User: The target is a fructose-2,6-bisphosphatase from Rhodobacterales: MLLTPPDLYVVRHGETEWNRIGRWQGPLDSALTPRGEAQARAMGRLLAEMGVTPATHRFDVSPQGRARRTAELILNGAGEARVDDRLREIGVGAWAGRNREEIRVEAGLGPDAHFLALYEAAPGGEPFEALLARVTEYLKGLDRPTVAITHGVTSRFLRTAALGLGLDRVAEVPGGQGVIHHVAGGAHRTLDAGEPGDAA

The starting binder is a nanobody: QVQLQESGGGLVQPGGSLRLSCAASGFTFSGYATRWYRQAPGEEREFVAFILSFFEATNYADSVKGRFTISRDNGKNTLYLQMNSLKPEDTAVYFCVAQISDDYDSWGQGTQVTVSS

Predicted complex (target, then binder):
């Protein structure tokens, strides 16, 4: 199925306390670290320098607190992001709140396994097909240039769908935190907002 | 509506083998991680095995590793559990499970496996 969504920027929320210590979140939440806040501010500055503002783009955000806090810092008072539940992180079932290395060992996955394999293995977790379906429905509803503020796995699936790719290609789509992904006209680029911790 | 139907259970002597099948309707095993669980009398359900779709990995409970093999046949839309070297402690009702969403799993009715001399 071909999708031709409007111009789309996709960002992951800034580093959280649980990101820092390797603890899985899913529907649970933890605060942004000082580095995570710096990441959010840097992404906001880059978007503004590019003329990507609430005047030119709609800002959509995951309902989860870490994403909403990131959106607040990105927007820096220039407007408000619209909450959309379809931008929430992949459900991780029984593994919410647990340490990543402990669950990897429990799942019997080697250290070289693709990290998405661990998400696929989560007992009671959200199937990849379900995640793809909800981000595809989100894309079909877009009617203007948009910035989507979301999470690591959801960002990959959203961009996979926006590029017209199937699930078999999701591992090819780049990740990153503190970067801005841009999808337009079937093309993808990643923009680096700079190193966190730089002096103001 | 998702429906899962297990079959292939029965009475077997220690050291014997059984092959369990799980047929699905309203659901396609390809593209999904799927699992076997078992429940012995008076005990909680316990994990037996899973098989991933996209990353083609399997895993097993320590108690069955080396003796049981999970597999699926996408052409028949059927999940399997080959059980070899069966022991009395493998006696349980065996369930296949499909994850429908992050809030809900579909379970079959189960098939009884009894290992006794």
């Amino acid at each position: 199925m071909l999708l031709t969504p409007p111009d789309l920027y996709v960002v992951r929320h800034g580093e959280t306390e649980w990101n820092r210590i390797g603890r899985w979140q899913g529907p649970l939440d933890s605060a942004l670290t000082p580095r995570g806040e710096a990441q959010a501010r840097a992404m906001g500055r880059l978007l503004a320098e590019m003329g990507v503002t609430p005047a030119t783009h709609r800002f959509d955000v995951s309902p989860q607190g870490r994403a909403r806090r990131t959106a607040e810092l990105i927007l820096n008072g220039a407007g408000e992001a619209r909450v959309d539940d379809r931008l929430r992180e992949i459900g991780v079932g029984a593994w919410a709140g647990r340490n990543r290395e402990e669950i990897r060992v429990e799942a019997g996955l080697g250290p070289d396994a693709h990290f998405l394999a661990l998400y696929e293995a989560a007992p009671g977790g959200e199937p990849f097909e379900a995640l793809l379906a909800r981000v595809t429905e989100y894309l079909k509803g877009l009617d203007r240039p948009t910035v989507a503020i979301t999470h690591g796995v959801t960002s990959r699936f959203l961009r996979t769908a926006a590029l017209g790719l199937g699930l078999d290609r999701v591992a090819e789509v780049p990740g990153g935190q503190g970067v801005i992904h841009h999808v337009a006209g079937g093309a993808h680029r990643t923009l680096d907002a700079g190193e966190p911790g730089d002096a103001a | 509506q998702v429906q899962l139907q297990e079959s292939g259970g029965g009475l077997v002597q220690p050291g014997g083998s059984l092959r369990l099948s799980c047929a699905a309707s309203g659901f396609t095993f390809s593209g999904y991680a799927t699992r076997w669980y078992r429940q012995a009398p008076g005990e909680e359900r316990e994990f037996v095995a899973f098989i991933l779709s996209f990353f083609e990995a399997t895993n097993y409970a320590d108690s069955v590793k080396g003796r049981f093999t999970i597999s699926r046949d996408n052409g028949k839309n059927t999940l399997y559990l080959q059980m070899n070297s069966l022991k009395p402690e493998d006696t349980a009702v065996y369930f296949c499970v499909a994850q429908i969403s992050d809030d809900y799993d579909s379970w079959g009715q189960g098939t009884q496996v009894t290992v006794s001399s």

Where do they meet?

Expert: The nanobody's three binding loops, CDR1 to CDR3, sit against helices and loops of the target, mainly from Glu106 to Glu129 and around Leu167. Numbering runs sequentially along each chain, without an antibody scheme. The structures and all effects on binding come from a model's predictions, not from measurement.

User: What does the binder edit Asp103→Gly do?

Expert: It is predicted to be helpful. Asp103, in CDR3, has no stable contact, while glycine just brushes target Gly124 and Gly125. Losing a negative side chain may ease the approach to this acidic region. The mutant becomes the working design.

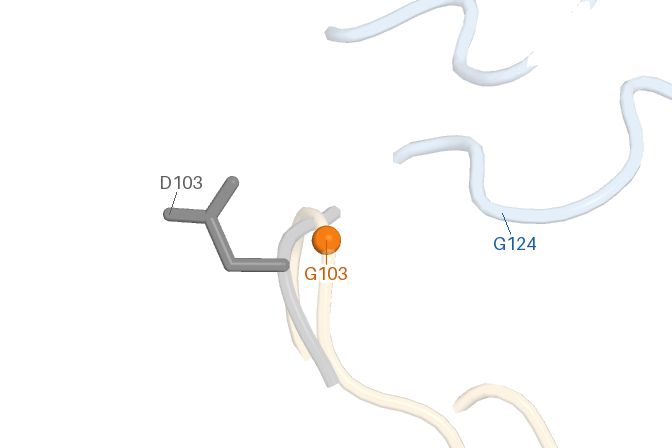
Asp103→Gly beside target Gly124, with old side chains gray, new ones orange and target residues blue. Throughout, dashed lines are the polar contacts of just the one model drawn; a bond that most other predictions lack is treated as absent in the text.

User: What about Phe54→Thr with Ser101→Ala?

Expert: The pair is predicted to be helpful, and both edits carry forward. In CDR2, Thr54 keeps the backbone hydrogen bond to target Glu120 and the packing on Phe128 and Leu167, but stops packing on Glu120. Position 101 in CDR3 stays marginal.

Nearby, binder Phe50 shifts from target Ala107 to Leu109, Phe55 gains Ala171 and Asn59 gains Gly108, while hydrogen bonds to target Glu106 and Gly124 disappear. The loops may settle better, though neither edit can be credited alone.

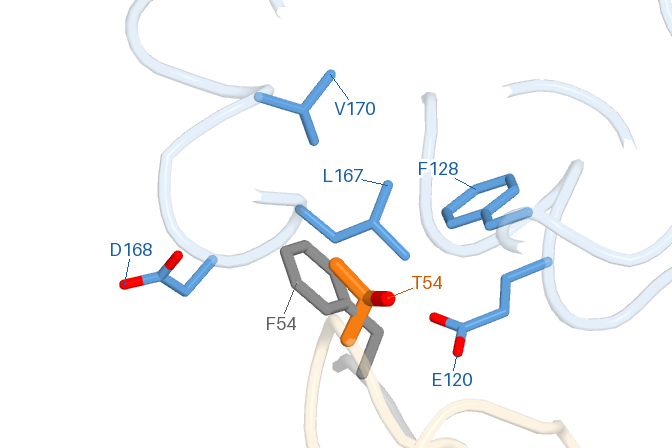
Phe54→Thr with target Glu120, Phe128 and Leu167.

User: And Leu52→Arg with Asp102→His?

Expert: This mutant is predicted to be very harmful, with no reliable placement on the target. In the working design, CDR2's Leu52 packs against target Ala117, Glu120 and Ala121, where a long, charged arginine may not fit. Asp102 in CDR3 lies against target Glu126, and its replacement could also contribute.

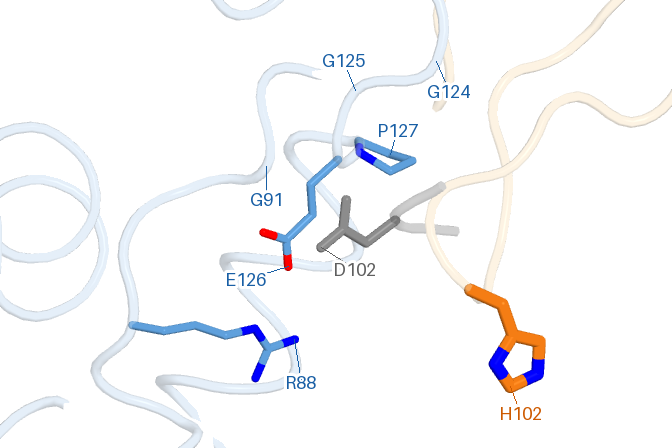
Asp102→His near target Glu126, overlaid on the earlier pose.

User: Suppose Leu52→Arg comes with Phe55→Tyr instead?

Expert: Again the edits are predicted to be very harmful, and the pose is uncertain. CDR2's Phe55 normally contacts target His114, Leu116, Ala117, Phe128 and Ala171. Both edits put polar groups against a largely nonpolar surface, a plausible cost.

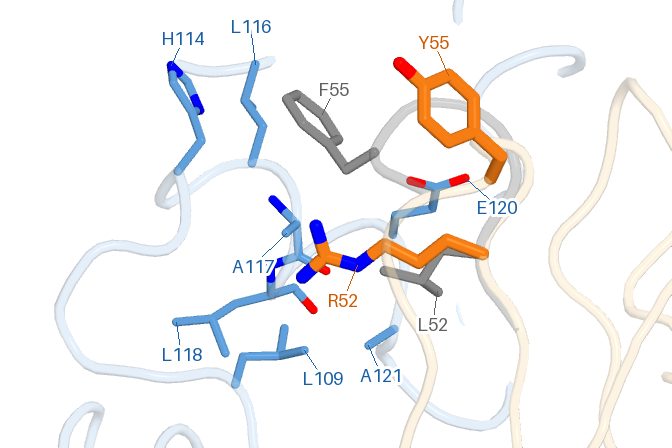
Leu52→Arg and Phe55→Tyr near target Leu116, Ala117 and Ala121, overlaid on the earlier pose.

User: How does Gln99→Lys fare?

Expert: It is predicted to be harmful. Gln99, in CDR3, hydrogen-bonds to the backbone of target Ala122 and Gly125. Lysine bonds to the backbone of Glu120 and Ala122 and packs along Gly124, Gly125 and Pro127. Despite those added contacts, a neutral amide may suit this loop better than a charge.

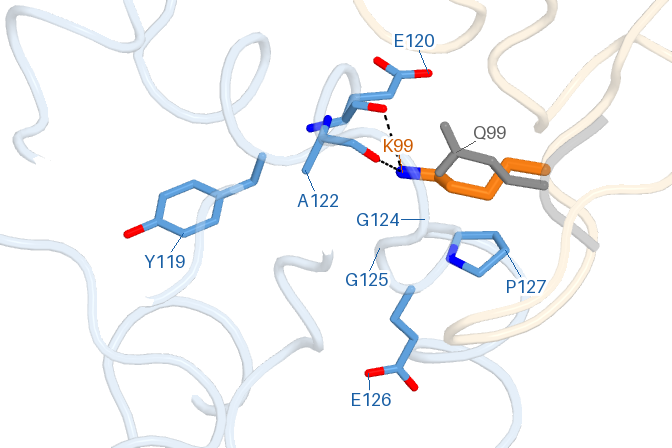
Gln99→Lys with target Glu120, Ala122 and Gly125.

User: What happens with Asp102→Asn and Gly103→Ser?

Expert: Together they are predicted to be harmful. Asn102 still packs on target Glu126 and removes the like-charge pairing. However, Gly103 in the working design makes a backbone-to-backbone hydrogen bond with target Gly124, which serine lacks. Binder Gln99 picks up Gly124, but contacts with target Gly108 and Leu109 go. These losses may outweigh any charge relief.

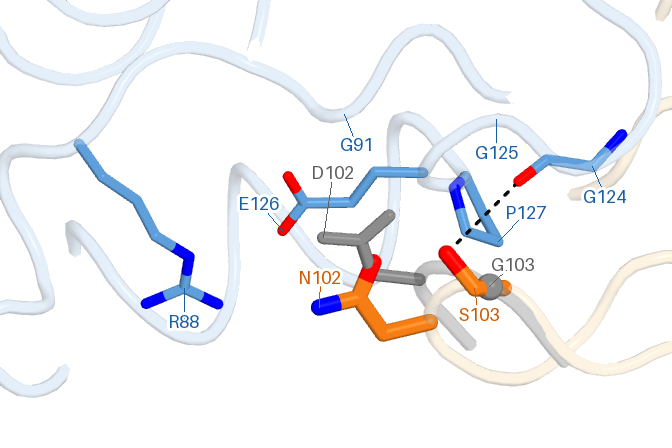
Asp102→Asn and Gly103→Ser with target Gly124 and Glu126.

User: What does Phe50→Ser do?

Expert: On its own it is predicted to be very harmful, leaving no dependable pose. The Phe50 ring in CDR2 rests on target Leu109 and Ala121, and a small, polar serine probably cannot cover that hydrophobic patch.

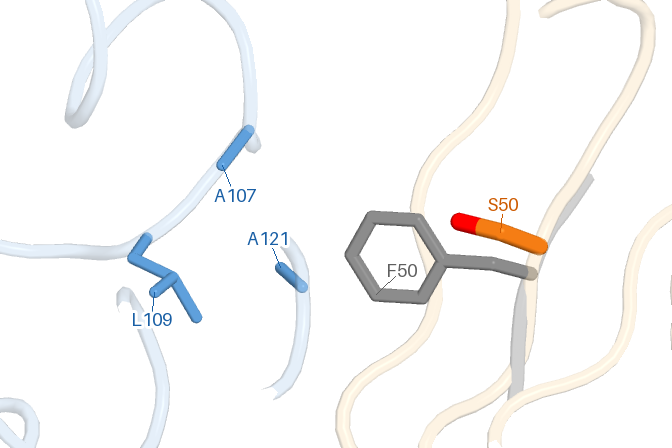
Phe50→Ser with target Leu109 and Ala121.

User: And Tyr32→Leu with Gln99→Ile?

Expert: The combination is predicted to be harmful. In CDR1, Tyr32 packs on target Pro127 and Glu129, whereas leucine keeps only Pro127. Ile99 touches target Gly124 and Pro127, but its side chain cannot make glutamine's hydrogen bonds. Either loss could matter.

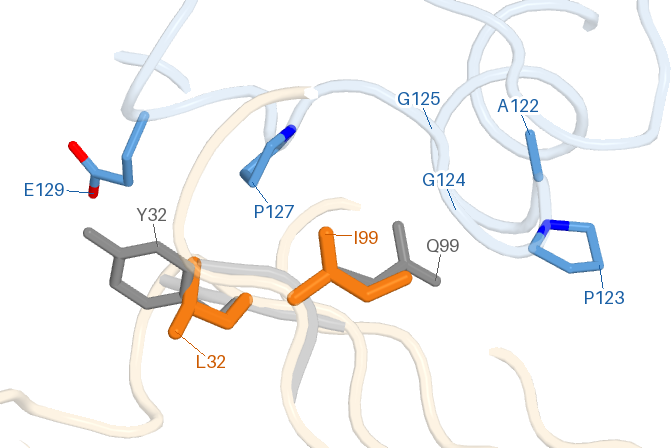
Tyr32→Leu and Gln99→Ile with target Gly124, Pro127 and Glu129.

User: How about Ile100→Glu?

Expert: This edit is predicted to be very harmful. Ile100 in CDR3 only grazes target Pro127, and glutamate grazes Gly125 and Pro127, which explains little. Binder Asp102 does lose contact with target Glu126, so the extra negative charge may disturb the loop beside this acidic surface.

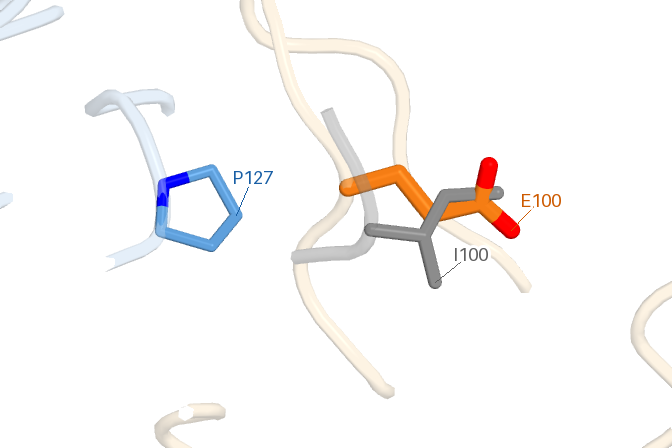
Ile100→Glu beside target Pro127.

User: What comes of Tyr32→Asn with Phe55→His?

Expert: They are predicted to be very harmful, and the model cannot settle on a pose. Asparagine lacks the ring that lies on target Pro127 and Glu129, and histidine is smaller and more polar than Phe55. Two packing sites may weaken at once.

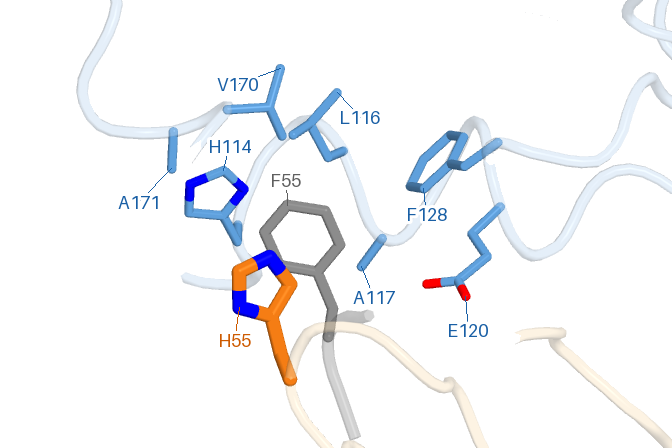
Phe55→His with target His114, Leu116 and Phe128.

User: And Leu52→Tyr with Asp102→Glu?

Expert: This pair is predicted to be very harmful, with no trustworthy pose. Tyrosine may crowd target Ala117 and Ala121, where leucine fits, while the longer glutamate keeps a negative charge at the position facing target Glu126. Their effects cannot be separated.

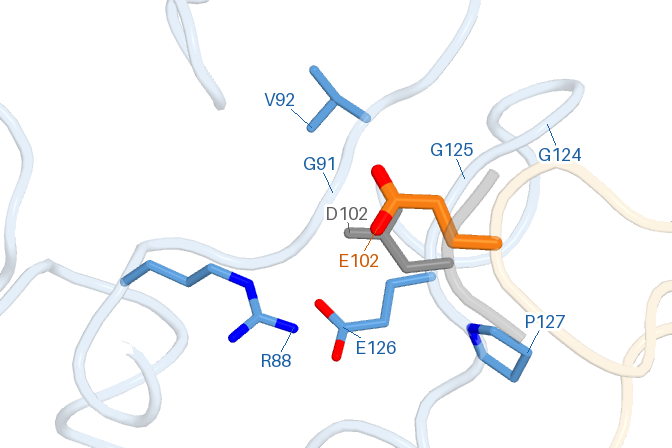
Asp102→Glu near target Gly125 and Glu126.

User: What about Arg35→Asp with Phe55→Trp?

Expert: The mutant is predicted to be very harmful, and its placement is unresolved. Arg35 in CDR1 hydrogen-bonds to the backbone of target Ala121, which short, negative aspartate is unlikely to reproduce. Tryptophan may also be too bulky for Phe55's space.

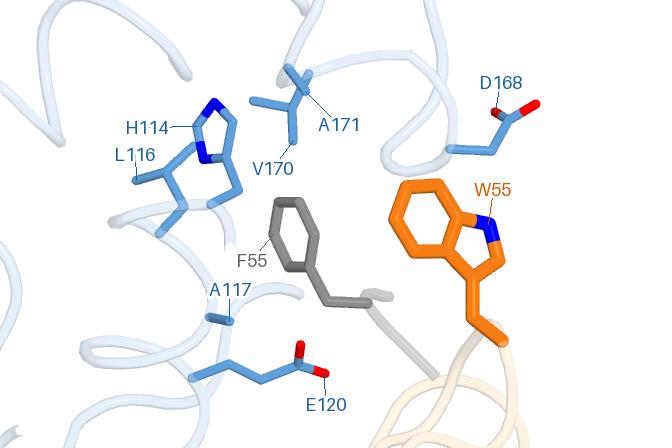
Phe55→Trp near target His114, Leu116 and Ala171, overlaid on the earlier pose.

User: How do Phe55→Tyr and Ile100→Asn fare?

Expert: These too are predicted to be very harmful, without a credible pose. Tyrosine's hydroxyl may sit poorly by target Leu116 and Phe128. Ile100 has little target contact but could support CDR3's shape, so the tyrosine is not necessarily responsible.

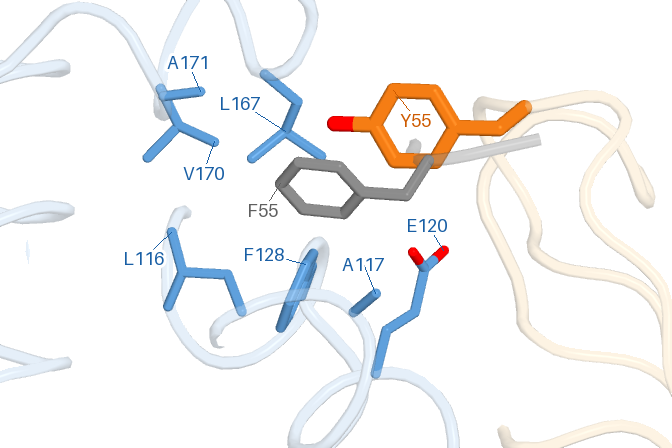
Phe55→Tyr near target Leu116 and Phe128, overlaid on the earlier pose.

User: And Phe55→Leu with Gln99→Glu?

Expert: Jointly they are predicted to be very harmful, and no clear pose emerges. Leucine stays hydrophobic but offers less surface than the ring. Glutamate replaces the amide that bonds to target Ala122 and Gly125 with a charge that cannot donate hydrogen bonds.

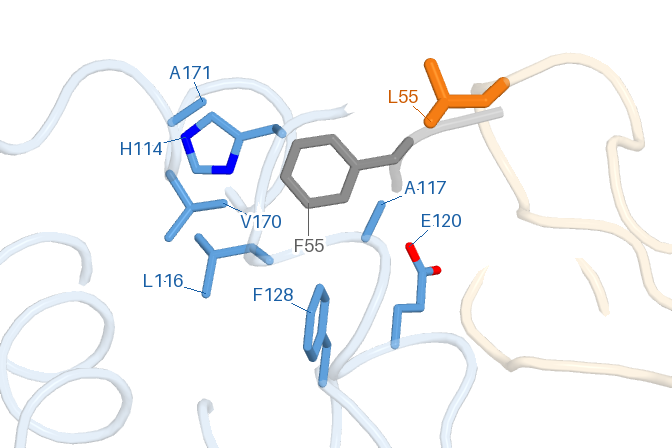
Phe55→Leu with target Leu116, Ala117 and Phe128.

User: What does Phe50→Met do?

Expert: It is predicted to be harmful. Methionine keeps target Ala121 but loses Leu109, and binder Asn59 loses target Gly108. The penalty is milder than serine's, suggesting that hydrophobic bulk does part of the job and the ring's breadth does the rest.

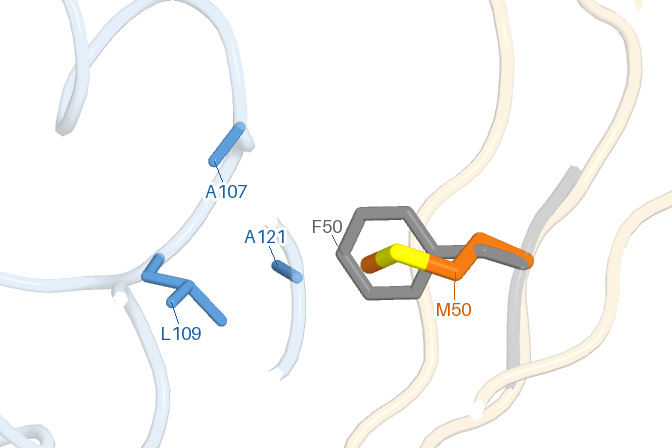
Phe50→Met with target Leu109 and Ala121.

User: How about Thr54→Gly with Phe55→Ile?

Expert: The two are predicted to be very harmful, leaving the pose in doubt. Glycine removes the side chain lying on target Phe128 and Leu167, and branched isoleucine replaces a flat ring. This could also loosen both positions' backbone hydrogen bonds to target Glu120.

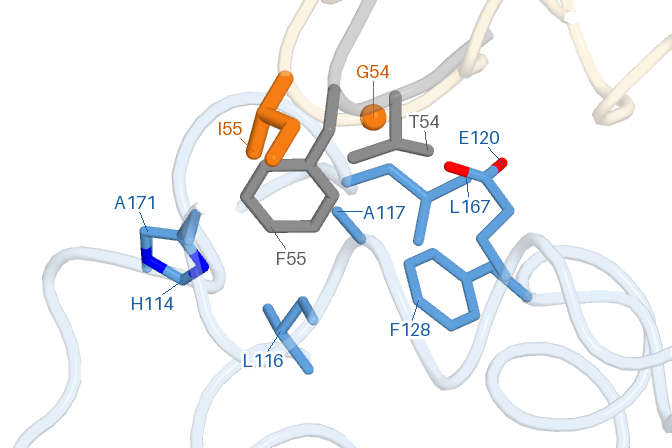
Thr54→Gly and Phe55→Ile with target Glu120, Phe128 and Leu167.

User: And Gly31→Ser with Ala33→Val?

Expert: This mutant is predicted to be helpful and becomes the working design. Both CDR1 positions go from glancing contact to packing, Ser31 on target Glu129 and Val33 on target Glu120. Binder Gln99 also gains a hydrogen bond and packing with target Gly124. Slightly larger side chains seem to fill spare room, though their separate contributions are unknown.

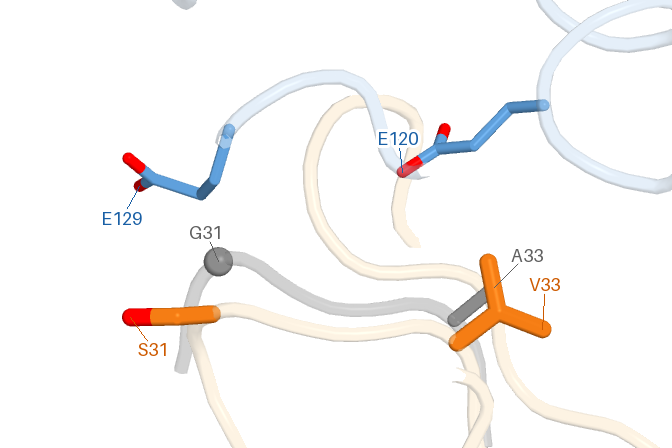
Gly31→Ser and Ala33→Val with target Glu120 and Glu129.

User: Which design comes out best overall?

Expert: The one combining Gly31→Ser, Ala33→Val, Phe54→Thr, Ser101→Ala and Asp103→Gly. It is predicted to bind far better than the start, with a confidently modelled interface.

Its sequence is: QVQLQESGGGLVQPGGSLRLSCAASGFTFSSYVTRWYRQAPGEEREFVAFILSTFEATNYADSVKGRFTISRDNGKNTLYLQMNSLKPEDTAVYFCVAQIADGYDSWGQGTQVTVSS

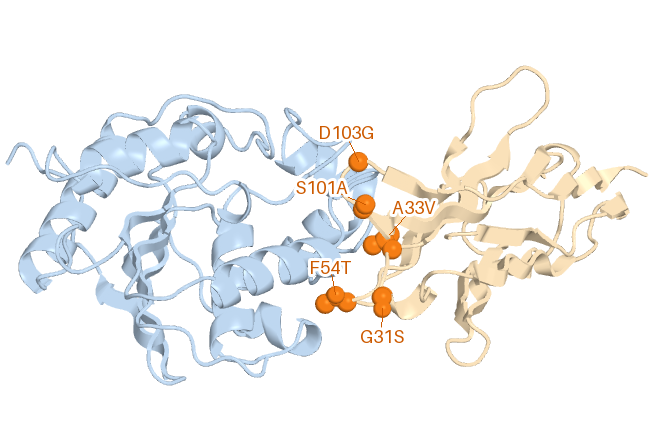
The final complex, with the target pale blue, the binder pale orange and side chains that differ from the start as orange spheres.

User: So what does this target want from a binder?

Expert: The predictions favor a hydrophobic CDR2 face: Phe50 over target Leu109 and Ala121, Leu52 against Ala117 and Ala121, and Phe55 by Leu116 and Phe128. The binder's backbone at positions 53 to 55 bonds to target Glu120, and a compact threonine serves at 54. The evidence is most direct for Phe50, since Leu52 and Phe55 change only alongside other edits.

Around that core, they favor Arg35, Asn59 and the neutral amide of Gln99 bonding to the target's backbone, and Gly103 lying close to target Gly124. In CDR1, the Tyr32 ring covers target Pro127 and Glu129, flanked by modest side chains at 31 and 33.

They weigh against shrinking Phe50, putting lysine at 99 or adding a negative charge at 100. More tentatively, they also disfavor resizing Leu52 and Phe55 or making them polar.